# Mutating a minibinder against a Leuconostoc SGNH/GDSL hydrolase

The target was an SGNH/GDSL hydrolase family protein from Leuconostoc.

Target sequence: MLGRLKYWLHQIMSQFKARHLSQRLLDSDSVSLAILRHSALKNVSRIGIIGDSVAFGLKAEFNFGQYIQKATGAMIENLAVSGAHLSDNGFTSIYQQAHRLQPADLFILQGTDDDWLANIPLGDGNASRQTYIGAFYQTIAYLQRLNPKAMILVVTPTYQTAMRGTRVRRTERTLNTLGLDLHVYVRAQLKACQALGVPVVNLMQTRLFDPSKPQFRAQFMRDGLHPNGTGHRRIAKLIANTYNKTVNLNKKVQVD

Starting binder sequence: MSEEIEELELTFEEIEEYINAFIELKDHGQNLLIPDEVYEEAKRLRGKGDPKLVSVFARIVEGKVSGEFEMTAEYDEKTGILRIRVVRR

Predicted structure:
């Protein structure tokens, strides 16, 4: 298959070819943009985004970063790369993406299911950056040092239905060679977020985001893995809601 | 010694296409690890056929390479082919 740098360049060209459609669709979405424009995100000047194909917006008309930028005017630095692991396996990893971010007021870490697919050990908060949770802790720690006043917000992986024609080849319940499914990785990430006090958008919840359902996929997904523009808009709204809730919670603590 | 992990070959025409894509995507909110000075230079050189654009492209791609890796870039003006290699330090 293509090398990681070649794959990145291919993705850049694909997004470039779709750019005019992306702009037209964003310009036409006035009601939903107004809702975000009046959220607490209006007060954020710079957002740094790291992640995988979802944050990149692979196969989408626009990604959730573009939607937030259109709504609020925030400057977006989106370093996401399709296929990126969280664990430090090279220059495209989410761990390494974090080390290239400029300081920001909000950091969004999205993902990832790619470590599960690559049989990367789960690890814990004391494990090396070659494990999923070890890399997660070290990435969060780095972002905290990059700007101690910034909010860090996590967006988890979600349900997936990998198809070949009409046949399902893989779901979030598929076991990797370590005998683990994607739920195990997401639960560990959620526990880490709780331990670190990091707000999280949990996309592994059927009430909020359920790509396991055909009707949801028809409306919000490009395929069984990647959200379309409408799906990215929903993710942006969920980010805004979590941001608002976290800001309100922090305000109450400061007053008290 | 260093371990090679990836090699690319690009024509000048392909480099021009990527440069235009980087500029347009950055203008639409995608930050592709393009320092402002490199971005401004890319805009000045876009569409002029200037081989200096090759070094601008190499700097943009180098920004995607982490500190654990080293990138080398060699441009042969006779063939118009840029060769990029990425190795572990």
């Amino acid at each position: 298959m293509l090398g990681r740098l070649k794959y990145w360049l291919h993705q850049i060209m694909s997004q470039f070819k779709a750019r005019h459609l992306s702009q037209r669709l964003l310009d036409s979405d006035s009601v939903s943009l107004a809702i975000l424009r009046h959220s607490a995100l209006k007060n954020v000047s710079r957002i740094g985004i790291i992640g995988d194909s979802v944050a990149f917006g692979l196969k989408a008309e626009f990604n959730f970063g573009q939607y937030i930028q259109k709504a609020t005017g925030a400057m977006i630095e989106n370093l996401a790369v399709s296929g990126a692991h969280l664990s430090d396996n090279g220059f495209t990893s989410i761990y390494q993406q974090a080390h290239r971010l400029q300081p920001a007021d909000l950091f969004i870490l999205q993902g990832t299911d790619d470590d599960w697919l690559a049989n990367i050990p789960l690890g814990d908060g004391n494990a090396s950056r070659q494990t999923y949770i070890g890399a997660f802790y070290q990435t969060i720690a780095y972002l905290q040092r990059l700007n101690p006043k910034a909010m860090i917000l996590v967006v988890t992986p979600t349900y997936q239905t990998a198809m070949r024609g009409t046949r399902v080849r893989r779901t979030e319940r598929t076991l990797n060679t370590l005998g683990l499914d994607l739920h195990v990785y997401v639960r560990a990430q959620l526990k880490a977020c709780q331990a670190l006090g990091v707000p999280v958008v949990n996309l592994m919840q059927t009430r909020l985001f359920d790509p396991s359902k055909p009707q949801f996929r028809a409306q919000f997904m490009r395929d069984g893995l990647h959200p379309n523009g409408t799906g990215h808009r929903r993710i942006a709204k969920l980010i805004a809601n979590t941001y608002n809730k976290t800001v309100n919670l922090n305000k109450k603590v400061q007053v008290d | 010694m260093s371990e090679e992990i990836e090699e690319l070959e690009l024509t000048f025409e392909e480099i021009e296409e990527y440069i235009n894509a980087f500029i347009e995507l950055k203008d639409h909110g995608q930050n592709l690890l393009i320092p402002d000075e490199v971005y401004e230079e890319a805009k000045r050189l876009r569409g002029k056929g200037d081989p200096k654009l090759v070094s601008v492209f190499a700097r943009i791609v180098e920004g995607k390479v982490s500190g654990e890796f080293e990138m080398t870039a060699e441009y042969d003006e006779k063939t118009g082919i840029l060769r990029i290699r990425v190795v572990r330090r």

All structures and outcomes here were computed, by predicting each complex and assessing its interface, rather than measured.

## 1. A21V

The binder's A21, in helix 1, rested against target F16. The mutation A21V amounted to a downgrade in predicted binding, so the starting design remained the parent, the best design so far. The variant could not be placed reliably on the target. Valine's branched side chain may have been too bulky here, and it suits a helix less well than alanine.

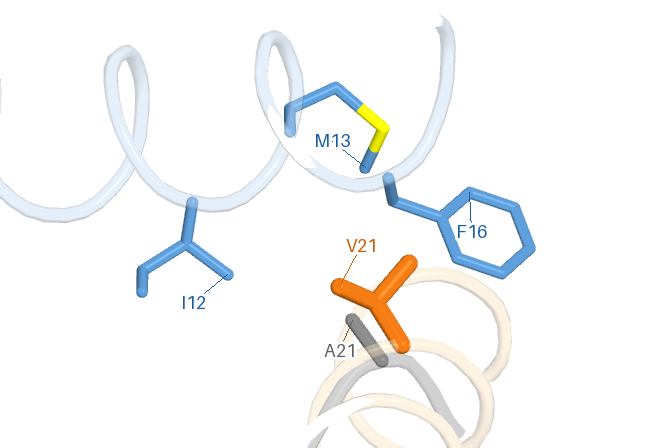
A21V beside target I12, M13 and F16, with the old side chain gray, the new one orange and target residues blue. Only one of the repeated predictions is pictured each time, with dashes for its possible hydrogen bonds; the discussion ignores those that don't recur across predictions.

## 2. F22E

Next door, the binder's F22 lay against target W8 and I12. With F22E, modelled binding got worse, and the parent was kept. No dependable pose emerged, plausibly because a carboxylate is a poor partner for that hydrophobic patch.

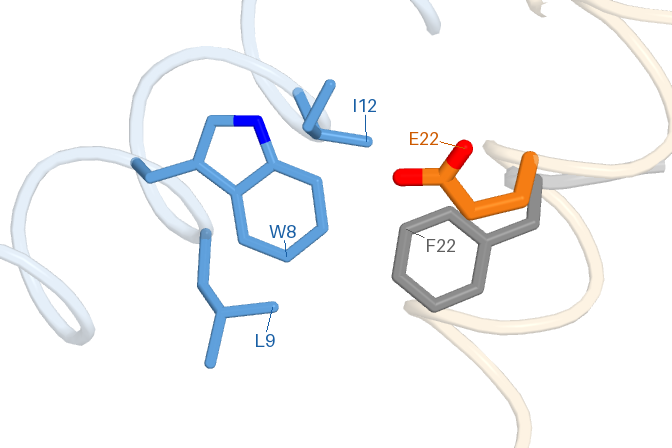
F22E laid onto the parent's pose, with target W8, L9 and I12.

## 3. E24Y

E24, also in the binder's helix 1, contacted target F16. Once E24Y was introduced, the predicted interaction strengthened, and this variant became the parent. The tyrosine lay against target F16 and R19 and hydrogen-bonded to Q23 and the R19 backbone. Elsewhere, the backbones of binder D27 and G29 gained bonds to target Q69. Tyrosine probably suited this mixed surface by offering both a ring and a polar tip.

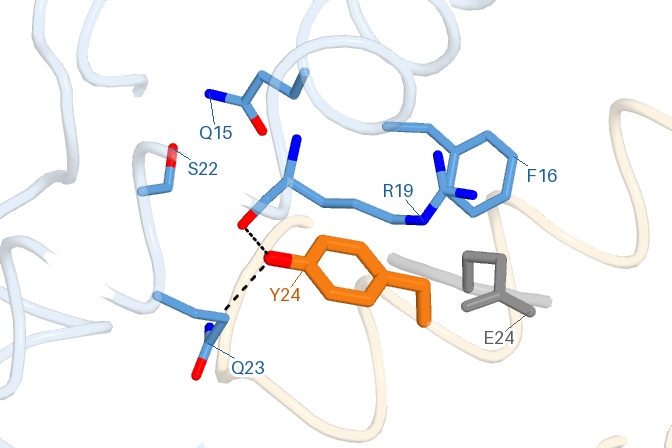
E24Y with target F16, R19 and Q23.

## 4. N31F

N31, in the loop after the binder's helix 1, only grazed target N78 and L79. The computed consequence of N31F was much worse binding, and it was dropped. The complex was too uncertain to interpret, though the loop may need a small polar residue to hold its shape.

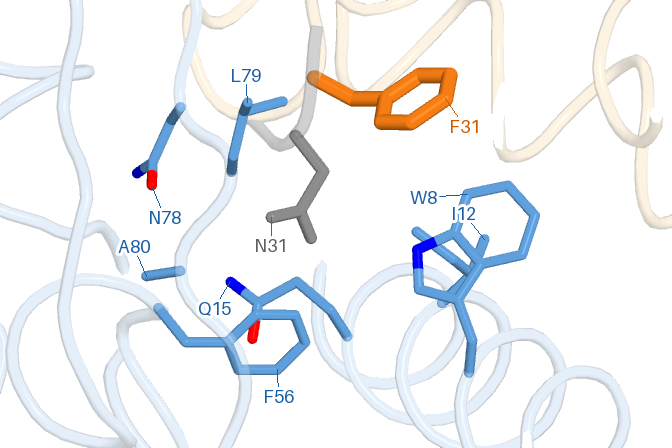
N31F among target W8, I12, Q15, F56, N78 and L79.

## 5. F22M

This step returned to binder F22 and its contacts with target W8 and I12. Swapping in methionine left a far weaker predicted binder, so the parent stood. Again there was no trustworthy pose. With both glutamate and methionine losing, the site seemed to need the ring's shape as well as its hydrophobicity.

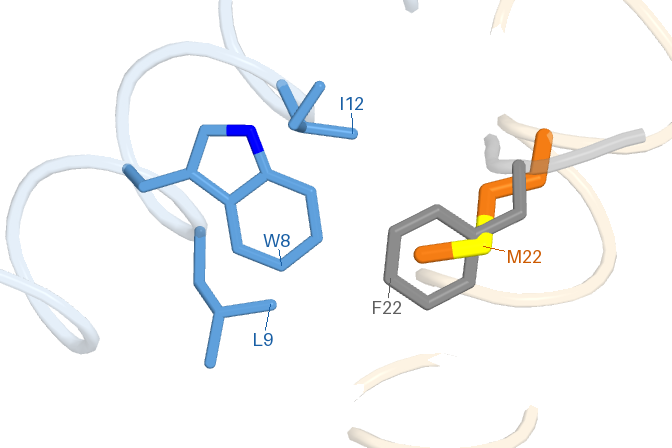
F22M superposed on the parent's pose, near target W8, L9 and I12.

## 6. E17L

The binder's E17, in helix 1, just brushed target M13. E17L came out as a large downgrade in modelled binding and was discarded. Leucine beside methionine looks reasonable, but the variant found no convincing placement, and so light an original contact did not explain the loss.

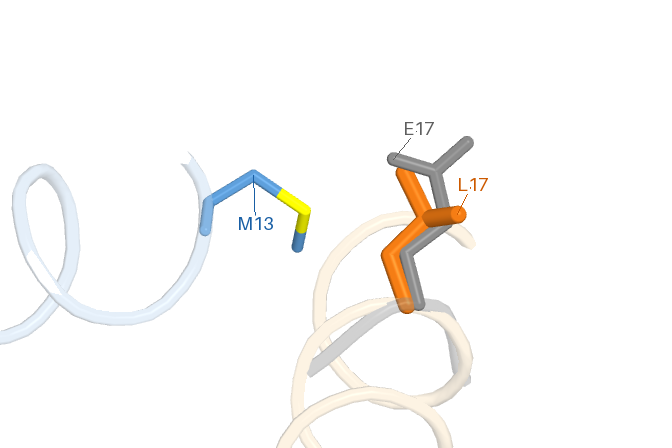
E17L laid onto the parent's pose, beside target M13.

## 7. G63R

G63, in the binder's helix 3, hardly reached target R100. With G63R, predicted binding got better, and the mutation was carried forward. The arginine formed a salt bridge with target E77, and hydrogen bonds involving each residue's backbone linked it to target R100. Binder S66 also met target Q96, although the bond from binder D27 to target Q69 lapsed. The long cationic side chain probably helped by reaching polar partners unavailable to glycine.

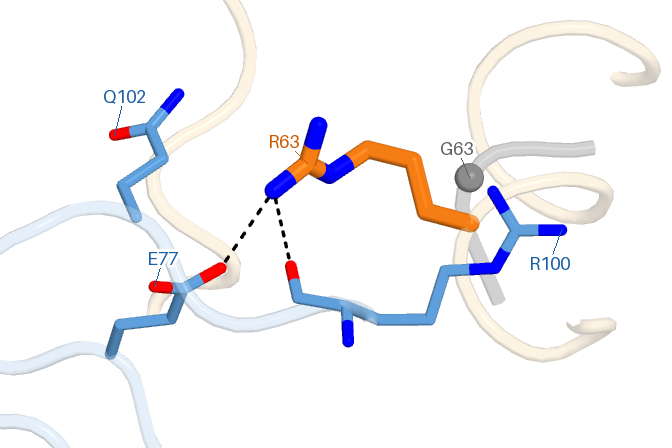
G63R with target E77, R100 and Q102.

## 8. E74I

E74, on the binder's strand 2, had no lasting contact with the target. After E74I went in, the computed interaction persisted about unaltered, and the parent was retained. The isoleucine made no steady contact either. Binder N31, L32 and L33 gained some packing while R63 lost a hydrogen bond, with no evident net benefit.

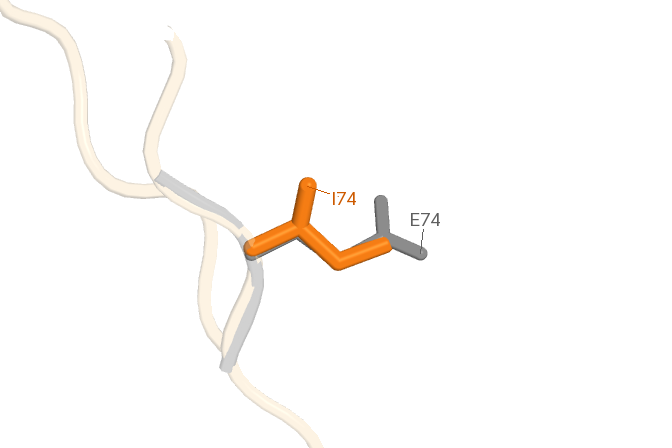
E74I, with the parent laid onto the new pose and no target residue near enough to draw.

## 9. G29T

The binder's loop residue G29 hydrogen-bonded through its backbone to target Q69. The predicted result of G29T was a steep drop in binding, and it was set aside. The threonine only skimmed target Q15, I76, E77 and N78. The Q69 bond disappeared, as did those from binder Q30 to target Q15 and N63. The loop probably relied on glycine's small size or backbone freedom.

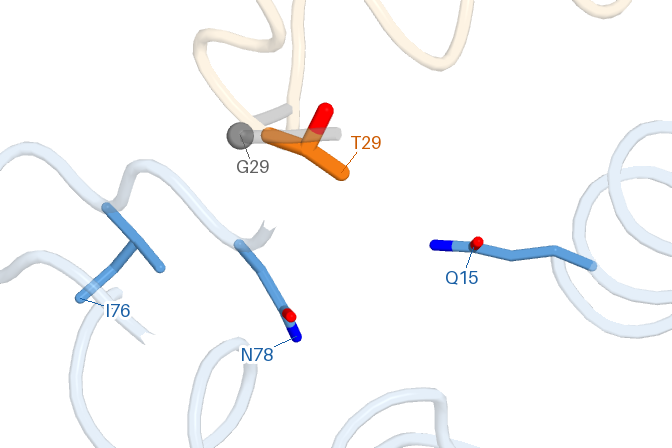
G29T near target Q15, I76 and N78, with the parent laid onto the new pose.

## 10. E17V

This step revisited binder E17, at the fringe of target M13. Putting in valine left the binder much weaker in prediction, and the parent stayed. As with leucine, no reliable pose was found. Both hydrophobic replacements lost, so glutamate's charge or polarity may have mattered in a way the contacts did not reveal.

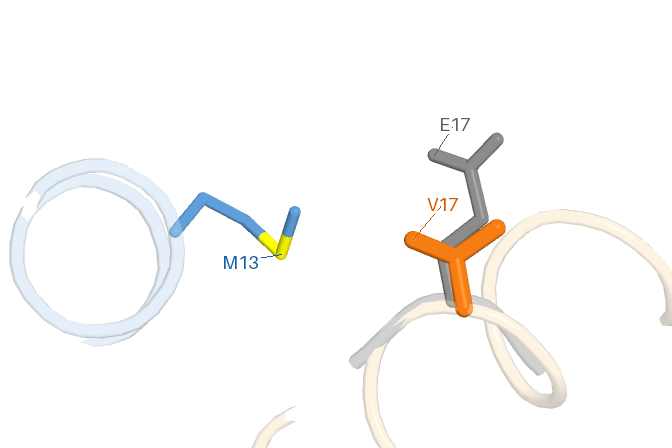
E17V beside target M13.

## 11. E68N

E68, in the loop before the binder's strand 2, made no steady target contact. E68N proved a major downgrade to predicted binding and was not kept. The asparagine also lacked a partner, but the pose shifted: binder Q30 lost target N63 and Q66, and binder R63 lost its backbone bond to target R100. The effect was presumably indirect, and its cause was unclear.

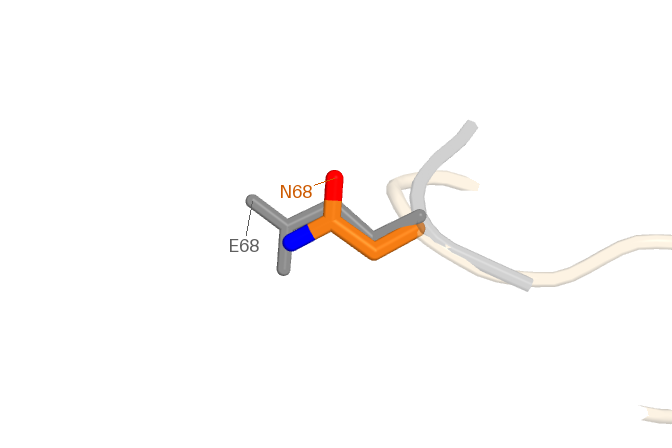
E68N, with the parent superposed on the new pose and no target residue close enough to show.

## 12. P35S and K64R

The binder's loop residue P35 had no persistent target contact, while its K64, in helix 3, lay on target W8 and hydrogen-bonded to the backbone of target L79. With P35S and K64R together, modelled binding got better, and both entered the parent. S35 found no steady partner, whereas R64 spread across target L5, W8 and V81, giving up the L79 bond. That broader packing may have helped, but so might a loop freed from proline, and neither mutation was tested alone.

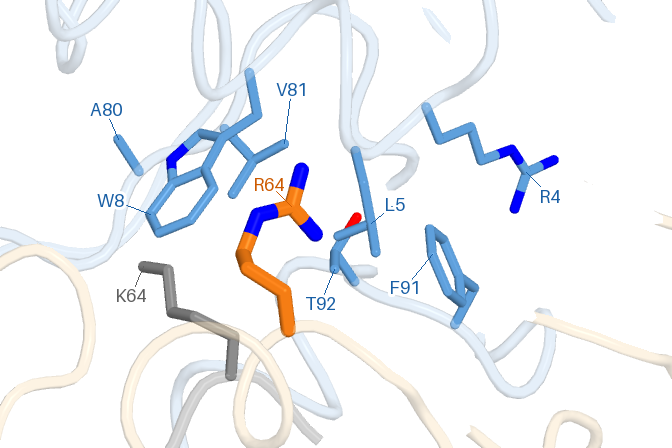
K64R with target L5, W8, V81 and F91.

## 13. H28A

H28, at the end of the binder's helix 1, made a backbone hydrogen bond to target Q66. Once H28A was made, the predicted interaction weakened, so histidine stayed. The alanine merely grazed target Q66 and Q69, and other contacts went too, including the salt bridge from binder D36 to target R46. The histidine side chain may have helped position the neighbouring backbone.

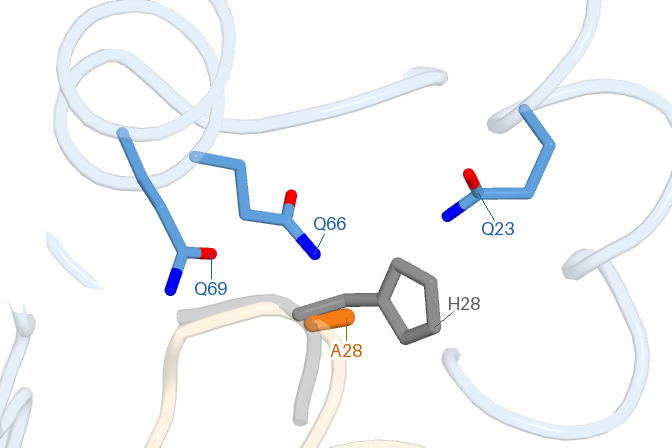
H28A with target Q23, Q66 and Q69.

## 14. L25I

The binder's L25, in helix 1, nestled against target I12 and Q15. The computed effect of L25I was poorer binding, and the parent was unchanged. Isoleucine kept target I12 but lost Q15, and the salt bridge to target R46 again disappeared. Moving the branch closer to the backbone apparently spoiled the fit.

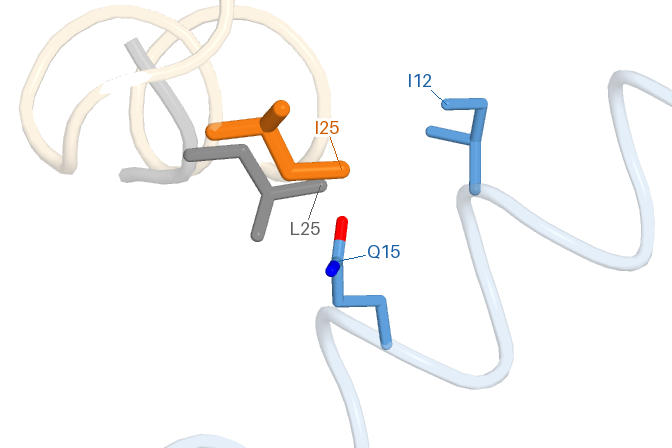
L25I against target I12 and Q15.

## 15. R64F

Binder R64 lay across target L5, W8 and V81. Swapping in phenylalanine gave a stronger predicted binder, which became the parent. The ring kept those contacts and added target R4 and F91, although binder S66 let go of F91. This largely hydrophobic pocket had probably been using the nonpolar stems of lysine and arginine, and a ring filled it better.

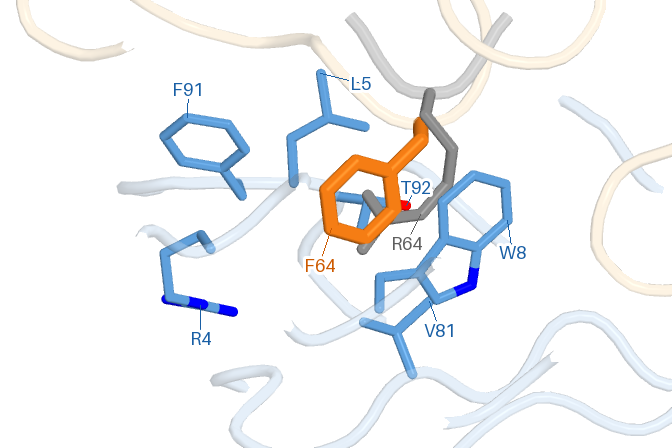
R64F among target R4, L5, W8, V81 and F91.

## 16. D36N

D36, in the binder's helix 2, held the salt bridge with target R46. D36N was a downgrade in expected binding and was left behind. Asparagine made no stable target contact, and new contacts from binder G29 and Q30 to target N78 did not compensate. Since the side chains are nearly the same size, the charge was most likely what mattered.

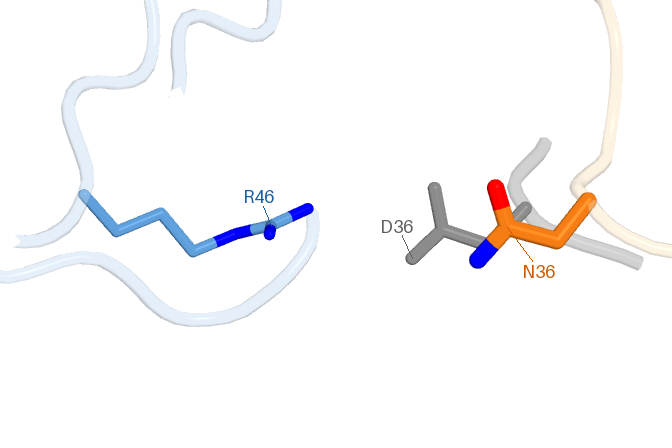
D36N beside target R46.

## 17. L8P and F57Y

The binder's L8, on strand 1, contacted target L5 and K6, and its F57, in helix 3, sat on target L9. With L8P and F57Y, predicted binding got far worse, and neither was adopted. Proline retained only target K6, and tyrosine scarcely met L9. Binder E6 also lost its hydrogen bonds to the backbone of target R4 and L5. Proline may have distorted the strand, or the added hydroxyl may have been unwelcome in a nonpolar site; this step could not separate the two.

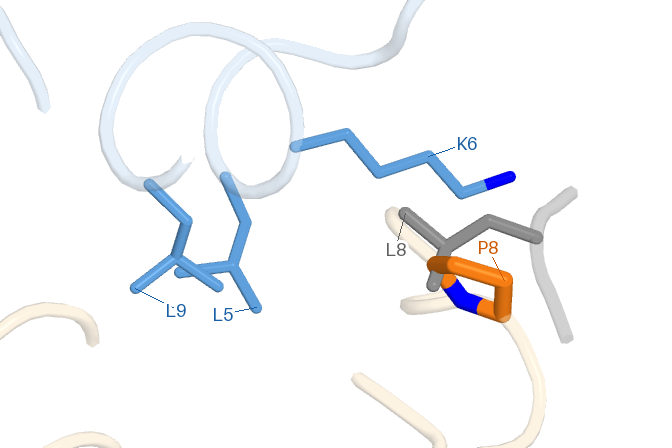
L8P with target L5, K6 and L9.

## What this target wants from a binder

The best design came from step 15 and was predicted to bind far better than the start, with a confidently modelled interface. It carried E24Y, P35S, G63R and K64F, the last by way of arginine.

Final binder sequence: MSEEIEELELTFEEIEEYINAFIYLKDHGQNLLISDEVYEEAKRLRGKGDPKLVSVFARIVERFVSGEFEMTAEYDEKTGILRIRVVRR

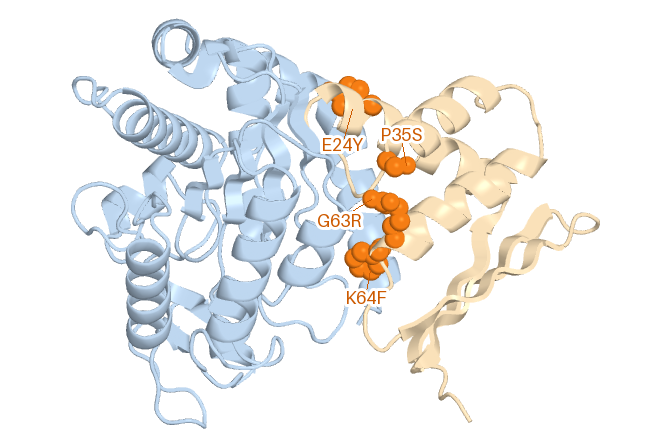
The final complex, with the target pale blue, the binder pale orange and side chains that differ from the start as orange spheres.

The predictions favored close hydrophobic packing along the target's helical face of L5, W8, L9, I12, M13 and F16. On the binder, that meant a small alanine at 21, phenylalanine at 22, leucine at 25 and phenylalanine at 64, which also reached target V81 and F91. Binder L8, Y18, F57 and V61 completed this surface, while E6 hydrogen-bonded to the target's backbone at R4 through K6.

Around that core, they favored tyrosine at binder position 24 for target F16, R19 and Q23, and a negative charge at 36 for target R46. Arginine was preferred to glycine at 63, although in the final model it lay against the like-charged target R100, keeping a backbone hydrogen bond but not the earlier salt bridge.

They disfavored β-branched replacements at binder positions 21, 25 and 29, phenylalanine at 31, alanine at 28, and the pairing of L8P with F57Y. They also favored leaving binder E17 and E68 alone, even though neither made much contact with the target when it was mutated.